# Tuning a nanobody against an FAD-binding FR-type domain

The target is an FAD-binding FR-type domain-containing protein from Cytophagales; the sequence used may be just one domain of it.

Target sequence: MSRFHKLKIKHIARETPDCVRVTLDVPAELRETFRFTQGQYLTFRRQHNGEELRRSYSLCSSPLDGEWQVAIKKVPDGRFSTLAVENLRAGEELEVMPPAGHFHTALPAANAT

The binder is a nanobody, numbered sequentially along its chain rather than by an antibody scheme.

Starting nanobody: QVKLEESGGGSVQTGGSLRLTCAASGRIVKIIDMGWFRQAPGKEREFVSGIRWADGRTGYADSVKGRFTISRDNAKNTVDLQMNSLKPEDTAIYYCAAEIMLEEDGEPYPEKYWGQGTQVTVSS

Computed backbone of the complex, before any changes:
Amino acid sequence: MSRFHKLKIKHIARETPDCVRVTLDVPAELRETFRFTQGQYLTFRRQHNGEELRRSYSLCSSPLDGEWQVAIKKVPDGRFSTLAVENLRAGEELEVMPPAGHFHTALPAANAT
Amino acid sequence: QVKLEESGGGSVQTGGSLRLTCAASGRIVKIIDMGWFRQAPGKEREFVSGIRWADGRTGYADSVKGRFTISRDNAKNTVDLQMNSLKPEDTAIYYCAAEIMLEEDGEPYPEKYWGQGTQVTVSS
Repeated sequence: MSRFHKLKIKHIARETPDCVRVTLDVPAELRETFRFTQGQYLTFRRQHNGEELRRSYSLCSSPLDGEWQVAIKKVPDGRFSTLAVENLRAGEELEVMPPAGHFHTALPAANAT
Repeated sequence: QVKLEESGGGSVQTGGSLRLTCAASGRIVKIIDMGWFRQAPGKEREFVSGIRWADGRTGYADSVKGRFTISRDNAKNTVDLQMNSLKPEDTAIYYCAAEIMLEEDGEPYPEKYWGQGTQVTVSS
């Protein structure tokens, strides 16, 4: 069962004036949990004025490179994307759910939990 | 709101074929994946087949490989499941399932949806 983990931001690169690429620091004990295939996404949560926001962004790094990167584009009045583009910095933490977004096509479901 | 609607179920004799269709409608930003699960009486719901929307990759449960084929129509937001060489053990309620990206504040978040199910009955 997936849950949110606190991960530090390893690096933030500005790709355009309104888009950042965020690299997460996934510690060794979470690397199996955060293993992904091409096309999966990460889900982030954040409290904002007493409301929990959840937002998802596609992983844009190769699984083979051992990097967890998402691209976030600022949208007008976007609460999460504005924070990401204007305020997030390396060393800060984000609450991140492990990668998701594909049916598991080879799983026989028999007695697995 | 998003809705999944199945069609194409029914009764057929062993060795026959059926084609199921699922259509996704409503406020959809992007389909992440769509596919089919089934539930026979007294059994747990099990995965049958799915398709990843971004690149069209497909997957199948071992019990249906070689007999069932999933396909999609991007323009209509539909998936079809062609079921050939049907056996009595394929008798079940077949459910469409999808993970669909929605928006809040113009920002993306995913949700999962299930259809109402369609009965498939295969007699000897």

The site on the target spans strand residues, including Y41 and R54 to S56, a helical segment from R79 to T82, and loops around V75 and from A100 onward. The nanobody's CDR3 loop lies against the strands and helix, while CDR1, CDR2 and framework residues approach target H102 and F103.

Every structure and binding outcome described here is computed, not measured. Each candidate is one mutation of the running best, initially the starting nanobody.

## Candidate 1: E99L

E99L, in CDR3, leaves predicted binding about the same. The glutamate hydrogen-bonds to target Y41, whereas leucine rests against Y41 and G101. Nonpolar contact apparently compensates for the lost bond. The mutation is not kept.

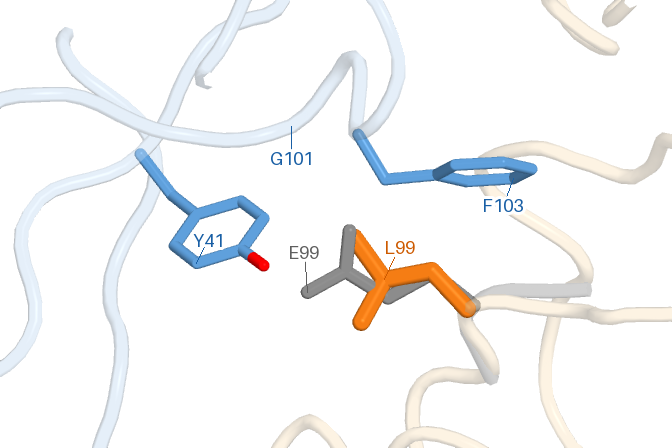
E99L near target Y41, G101 and F103, with the old side chain gray, the new one orange and target residues blue. Only one of the repeated predictions is pictured each time, with dashes for its possible hydrogen bonds; some don't hold up in repeat predictions, and the text doesn't count them.

## Candidate 2: E107D

E107D, also in CDR3, is predicted to destabilize the complex and is discarded. The glutamate forms a salt bridge with target R55 and hydrogen bonds with the backbone of R79, F80 and S81 and the S81 side chain. With aspartate, the nanobody cannot be placed reliably. The charge is preserved, but a side chain one carbon shorter probably cannot reach all these partners.

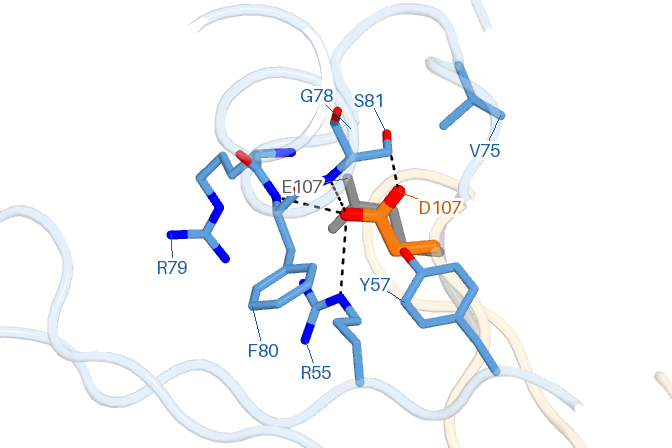
E107D with target R55, V75 and G78 to S81.

## Candidate 3: Y109W

Predicted binding is weaker with Y109W, so tyrosine stays. This CDR3 residue only grazes target R54 and S56, yet the tryptophan variant has no dependable modelled arrangement. Such sparse contacts do not explain the loss, though the larger ring might disturb the loop.

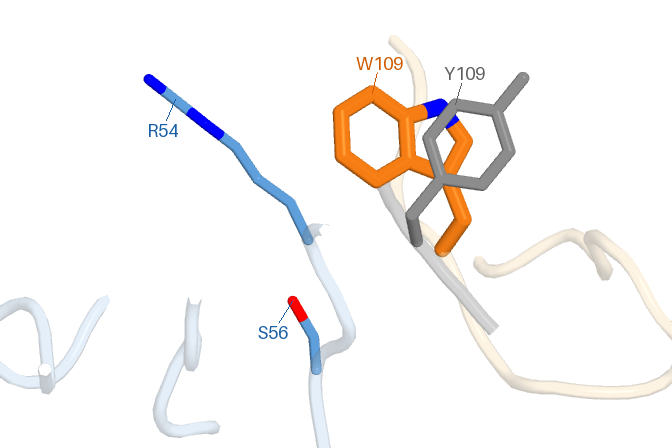
Y109W beside target R54 and S56.

## Candidate 4: E107W

E107W is predicted to destabilize the complex severely and is rejected. The glutamate fits among target R55, V75, G78, F80 and S81, while the tryptophan variant's position on the target is uncertain. A bulky, neutral indole can neither pair with the arginine's charge nor accept the backbone hydrogen bonds, which likely explains the penalty.

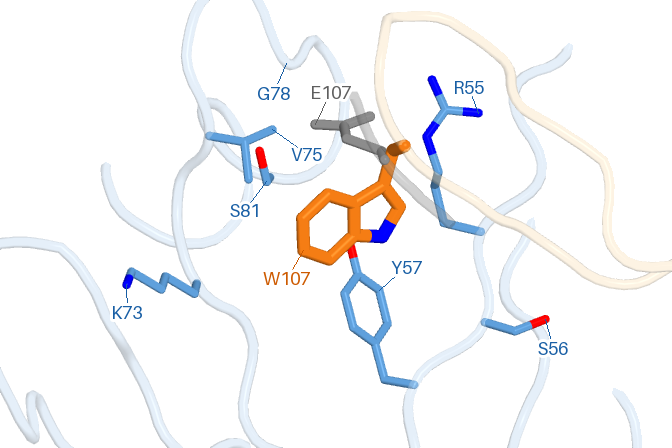
E107W among target R55, Y57, V75, G78 and S81.

## Candidate 5: P108E

P108E, in CDR3, is predicted to stabilize the complex and becomes the running best. The backbone hydrogen bond to target S56 persists, although proline's contact with Y57 disappears. The gains lie elsewhere: binder E111 forms a salt bridge with target R54, the binder P110 backbone bonds to that same arginine, and binder E99 touches target A106. Removing the rigid proline may let the loop settle better along the strand.

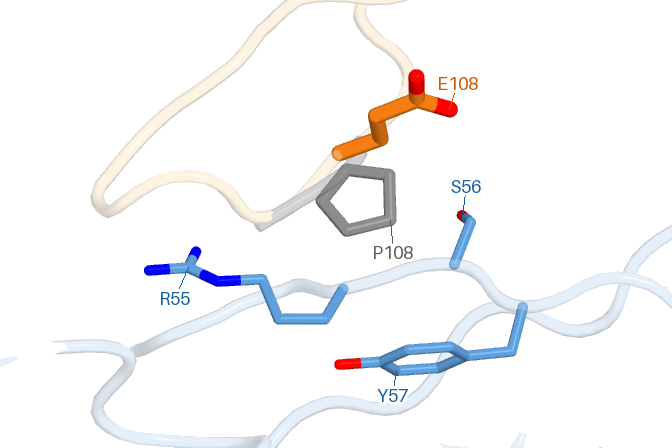
P108E alongside target R55, S56 and Y57.

## Candidate 6: E107W

With E107W, now on the P108E background, predicted binding is again much weaker. The glutamate's network with target R55 and R79 to S81 is intact in the running best, and the tryptophan variant once more yields no trustworthy model. Changing the neighboring residue evidently does not make tryptophan acceptable, so glutamate remains.

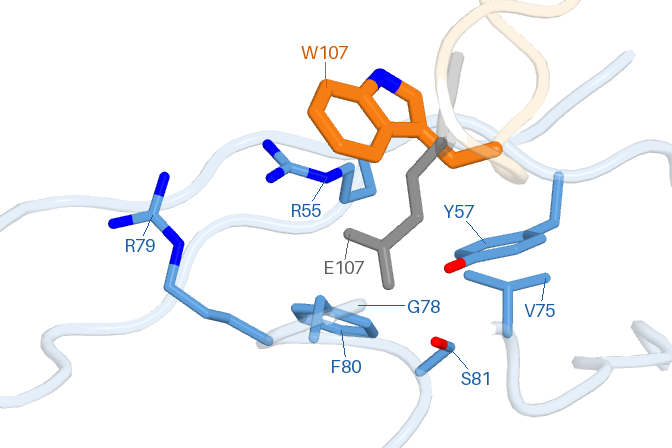
E107W with target R55, V75 and G78 to S81.

## Candidate 7: D33E

D33E, in CDR1, makes little difference to predicted binding and is not adopted. In the running best, the aspartate lies against target L107; glutamate touches F103 instead. The longer acid seems merely to exchange one contact for another.

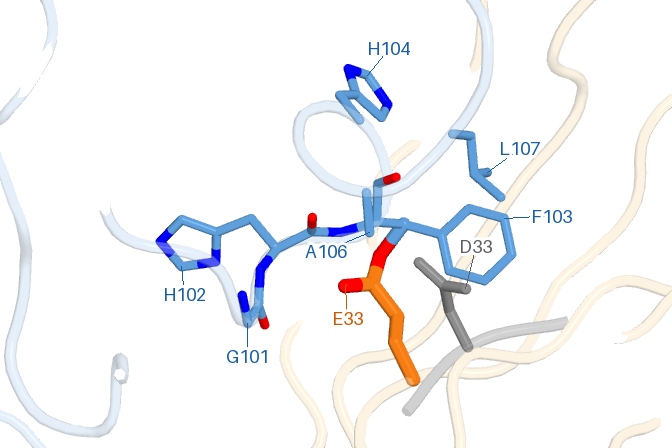
D33E near target H102, F103 and L107.

## Candidate 8: P110L

Predicted binding is much stronger with P110L, in CDR3, and this design becomes the running best. Proline contacts target Y41 and T43, with a backbone hydrogen bond to R54. Leucine contacts Y41 and A100, and its backbone bonds to S56. Unlike proline, it offers a backbone NH as well as a branched, projecting side chain, and either could help.

The whole nanobody also shifts. Binder D33 gains contact and a hydrogen bond with target H102, and binder F37 meets target F103. Binder E99 loses target Y41 and A106, and binder E111 loses its salt bridge. The benefit may therefore reflect the overall fit as much as the leucine itself.

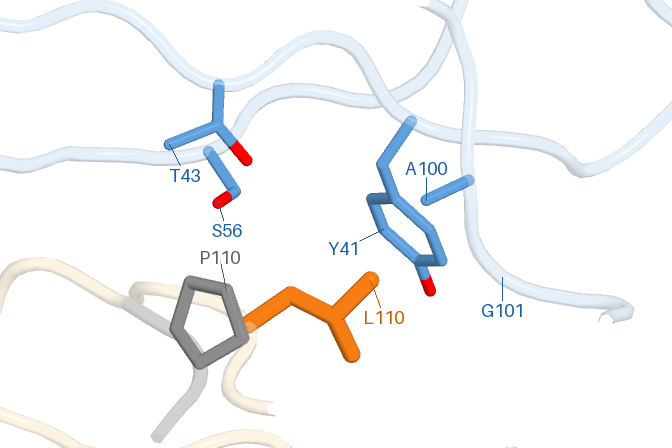
P110L with target Y41, T43, S56 and A100.

## Candidate 9: E108Q

E108Q has no clear effect on predicted binding, and glutamate is retained. Both residues make the backbone hydrogen bond to target S56, although binder F47 loses contact with target A106. The negative charge appears dispensable, consistent with this position working through its main chain.

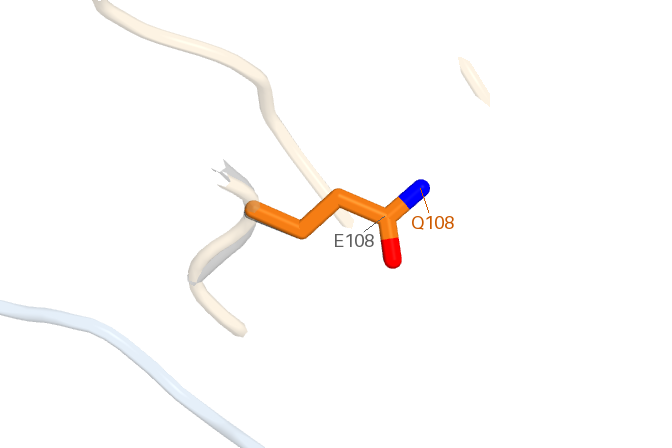
E108Q, with no target residue close enough to be drawn.

## Candidate 10: Y109P

Y109P is predicted to destabilize the complex greatly and is dropped. The tyrosine now rests against target R54 and R55, but the proline variant cannot be positioned with confidence. Proline removes the aromatic ring and constrains the backbone between two residues that bond to target S56; either change could be responsible.

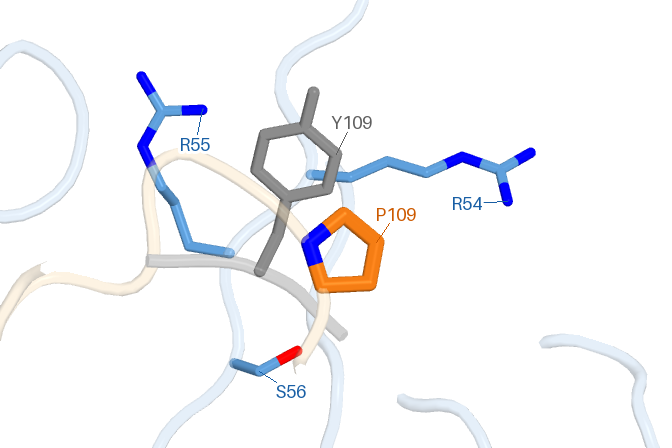
Y109P beside target R54, R55 and S56.

## Candidate 11: Y109F

With Y109F, predicted binding is essentially unchanged, and the running best stands. Phenylalanine keeps the contacts with target R54 and R55, so the hydroxyl seems unnecessary. Together, the substitutions here suggest a preference for a single aromatic ring, a flat surface suited to lying against arginines.

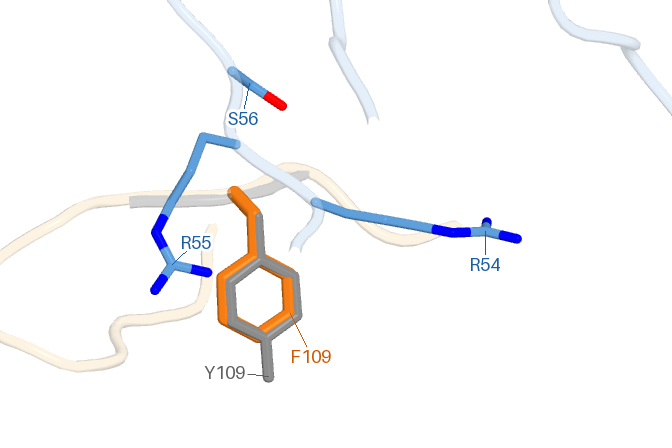
Y109F beside target R54, R55 and S56.

## Candidate 12: E99Y

E99Y is predicted to stabilize the complex and is carried forward in the new running best. In the shifted complex, glutamate hydrogen-bonds to the backbone of target G101, H102 and F103. Tyrosine gives up those bonds but lies along the whole stretch from A100 to F103. Its broad ring probably covers this loop well enough to outweigh them, even though binder D33 loses its bond to target H102 and binder F47 leaves target A106.

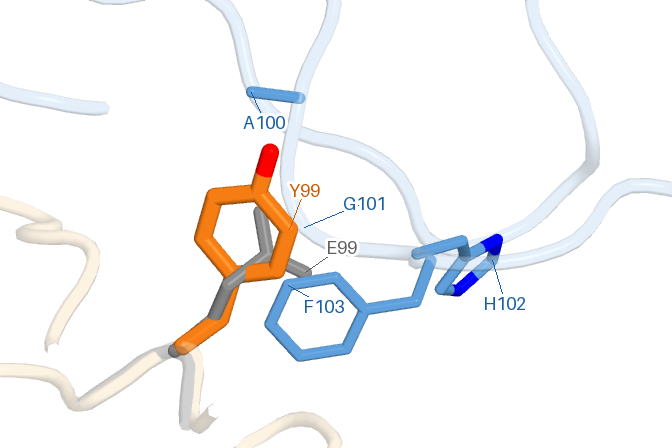
E99Y with target A100, G101, H102 and F103.

## Candidate 13: Y99K

Predicted binding is far weaker with Y99K, which is set aside. Lysine keeps target A100 and G101 but loses H102 and F103. Binder F47 and K112 also part from target H104 and F103, respectively, although binder D33 regains its bond to H102. A slender, charged chain seems a poor substitute for a ring against these aromatic residues.

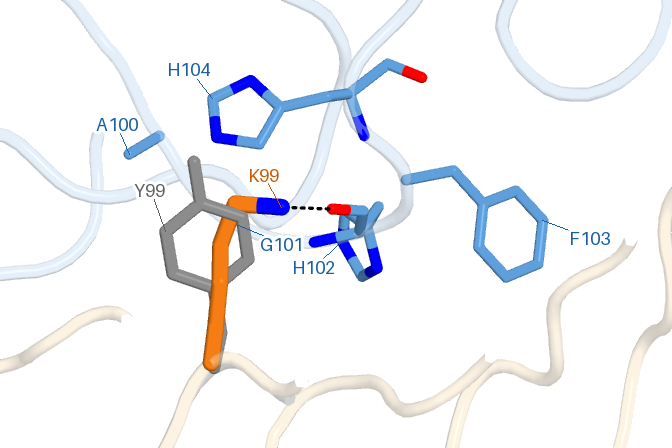
Y99K along target A100 to H104.

## Candidate 14: Y99D

Y99D is predicted to destabilize the complex sharply, so tyrosine is kept. Aspartate touches only target H102, hydrogen-bonding to its side chain and backbone. Binder F37, F47 and K112 gain contacts, but binder I32 leaves target G101, and binder D33 loses its H102 contact and its bond to F103. The new hydrogen bonds apparently cannot replace tyrosine's broad coverage.

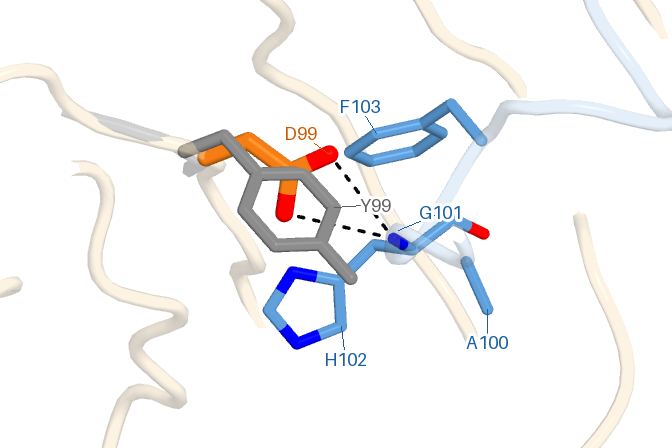
Y99D with target A100, G101, H102 and F103.

## Candidate 15: G50L

G50L, in CDR2, gives weaker predicted binding and is not retained. Glycine scarcely reaches target H104, while leucine presses against F103. However, binder F47, A97 and Y99 lose contact with target H104, F103 and H102, respectively. The added bulk probably crowds a surface that already fits.

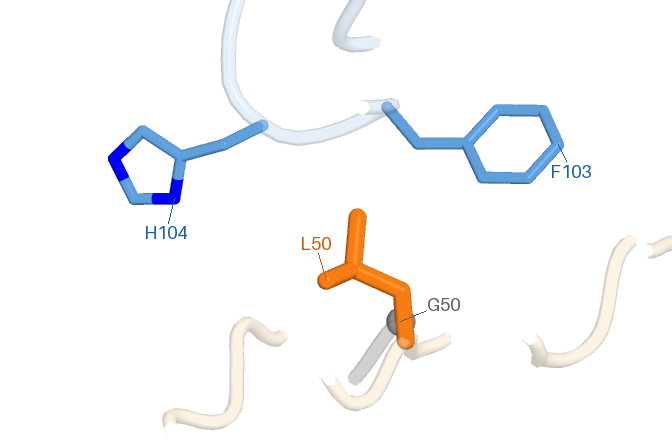
G50L near target F103 and H104.

## Candidate 16: G59T

Predicted binding holds roughly steady with G59T, another CDR2 mutation, and glycine stays. The glycine brushes target H104 and L107, and threonine brushes only H104. This position seems too peripheral for a small side chain to matter.

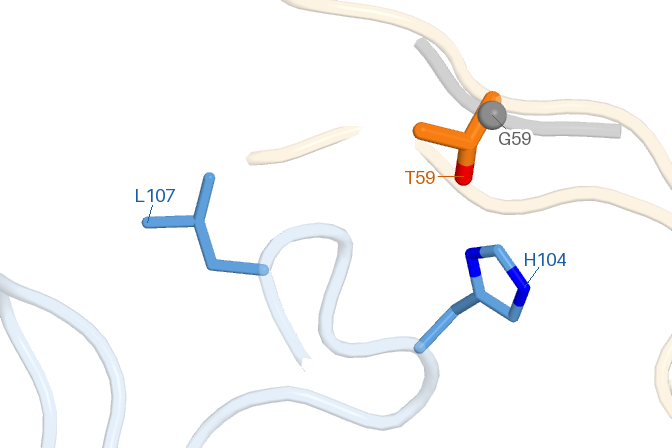
G59T near target H104 and L107.

## Candidate 17: E107Q

E107Q is predicted to destabilize the complex and is rejected. Glutamine retains most of the packing and the hydrogen bonds to the backbone of target F80 and S81. It loses the R55 salt bridge and the bonds to the R79 backbone and S81 side chain, and binder E104 no longer packs against R55. Since glutamine matches glutamate in length and aspartate matches it in charge, the position appears to need both properties.

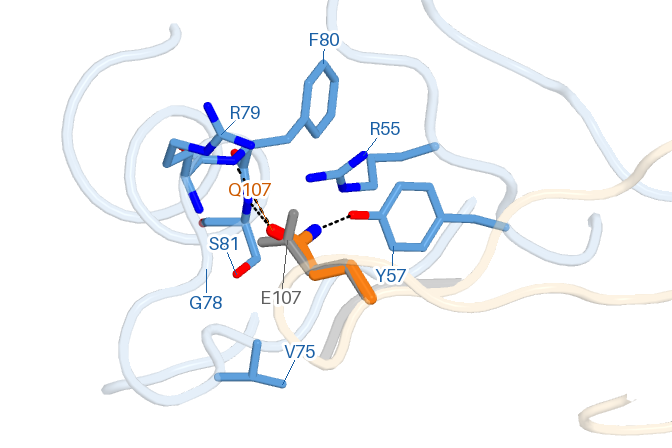
E107Q with target R55, V75 and G78 to S81.

## Candidate 18: E104D

E104D, in CDR3, leaves predicted binding much as it was and is not adopted. Both acids form salt bridges with target R55 and R79 while sitting near the like charge of E51. Aspartate adds a backbone hydrogen bond to R55, without evident benefit. Either length seems able to reach these flexible arginines.

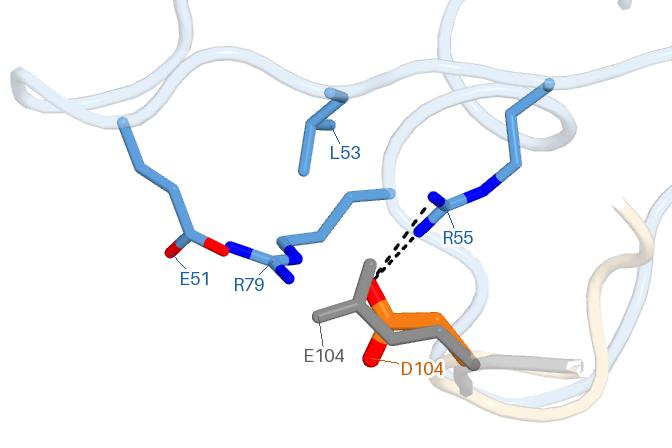
E104D among target E51, L53, R55 and R79.

## What this target wants from a binder

The overall best design is E99Y/P108E/P110L. Its interface is modelled with confidence, and its predicted binding is much stronger than that of the starting nanobody.

Final nanobody: QVKLEESGGGSVQTGGSLRLTCAASGRIVKIIDMGWFRQAPGKEREFVSGIRWADGRTGYADSVKGRFTISRDNAKNTVDLQMNSLKPEDTAIYYCAAYIMLEEDGEEYLEKYWGQGTQVTVSS

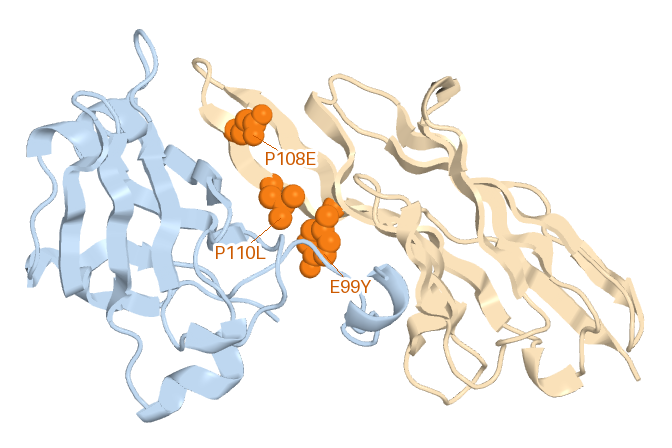
The final complex, with the target pale blue, the binder pale orange and the side chains that differ from the start as orange spheres.

The predictions favor an acidic CDR3 segment facing target R55 and R79. Binder position 107 calls for glutamate, whose charge and reach suit R55 and the backbone at the start of the helix. Position 104 accepts either acid, and binder D105, never varied, also pairs with both arginines.

Along the target strand, they favor binder backbone bonds to S56, with glutamate or glutamine at 108, tyrosine or phenylalanine at 109, and leucine at 110 against target Y41 and A100. Over the target loop from A100 to F103, they favor tyrosine at binder position 99, with binder F37, F47 and A97 helping to enclose F103.

The changes to avoid, on these predictions, are shortening, neutralizing or enlarging binder E107, proline at 108 to 110, tryptophan at 109, lysine or aspartate at 99, and a bulky residue such as leucine at 50.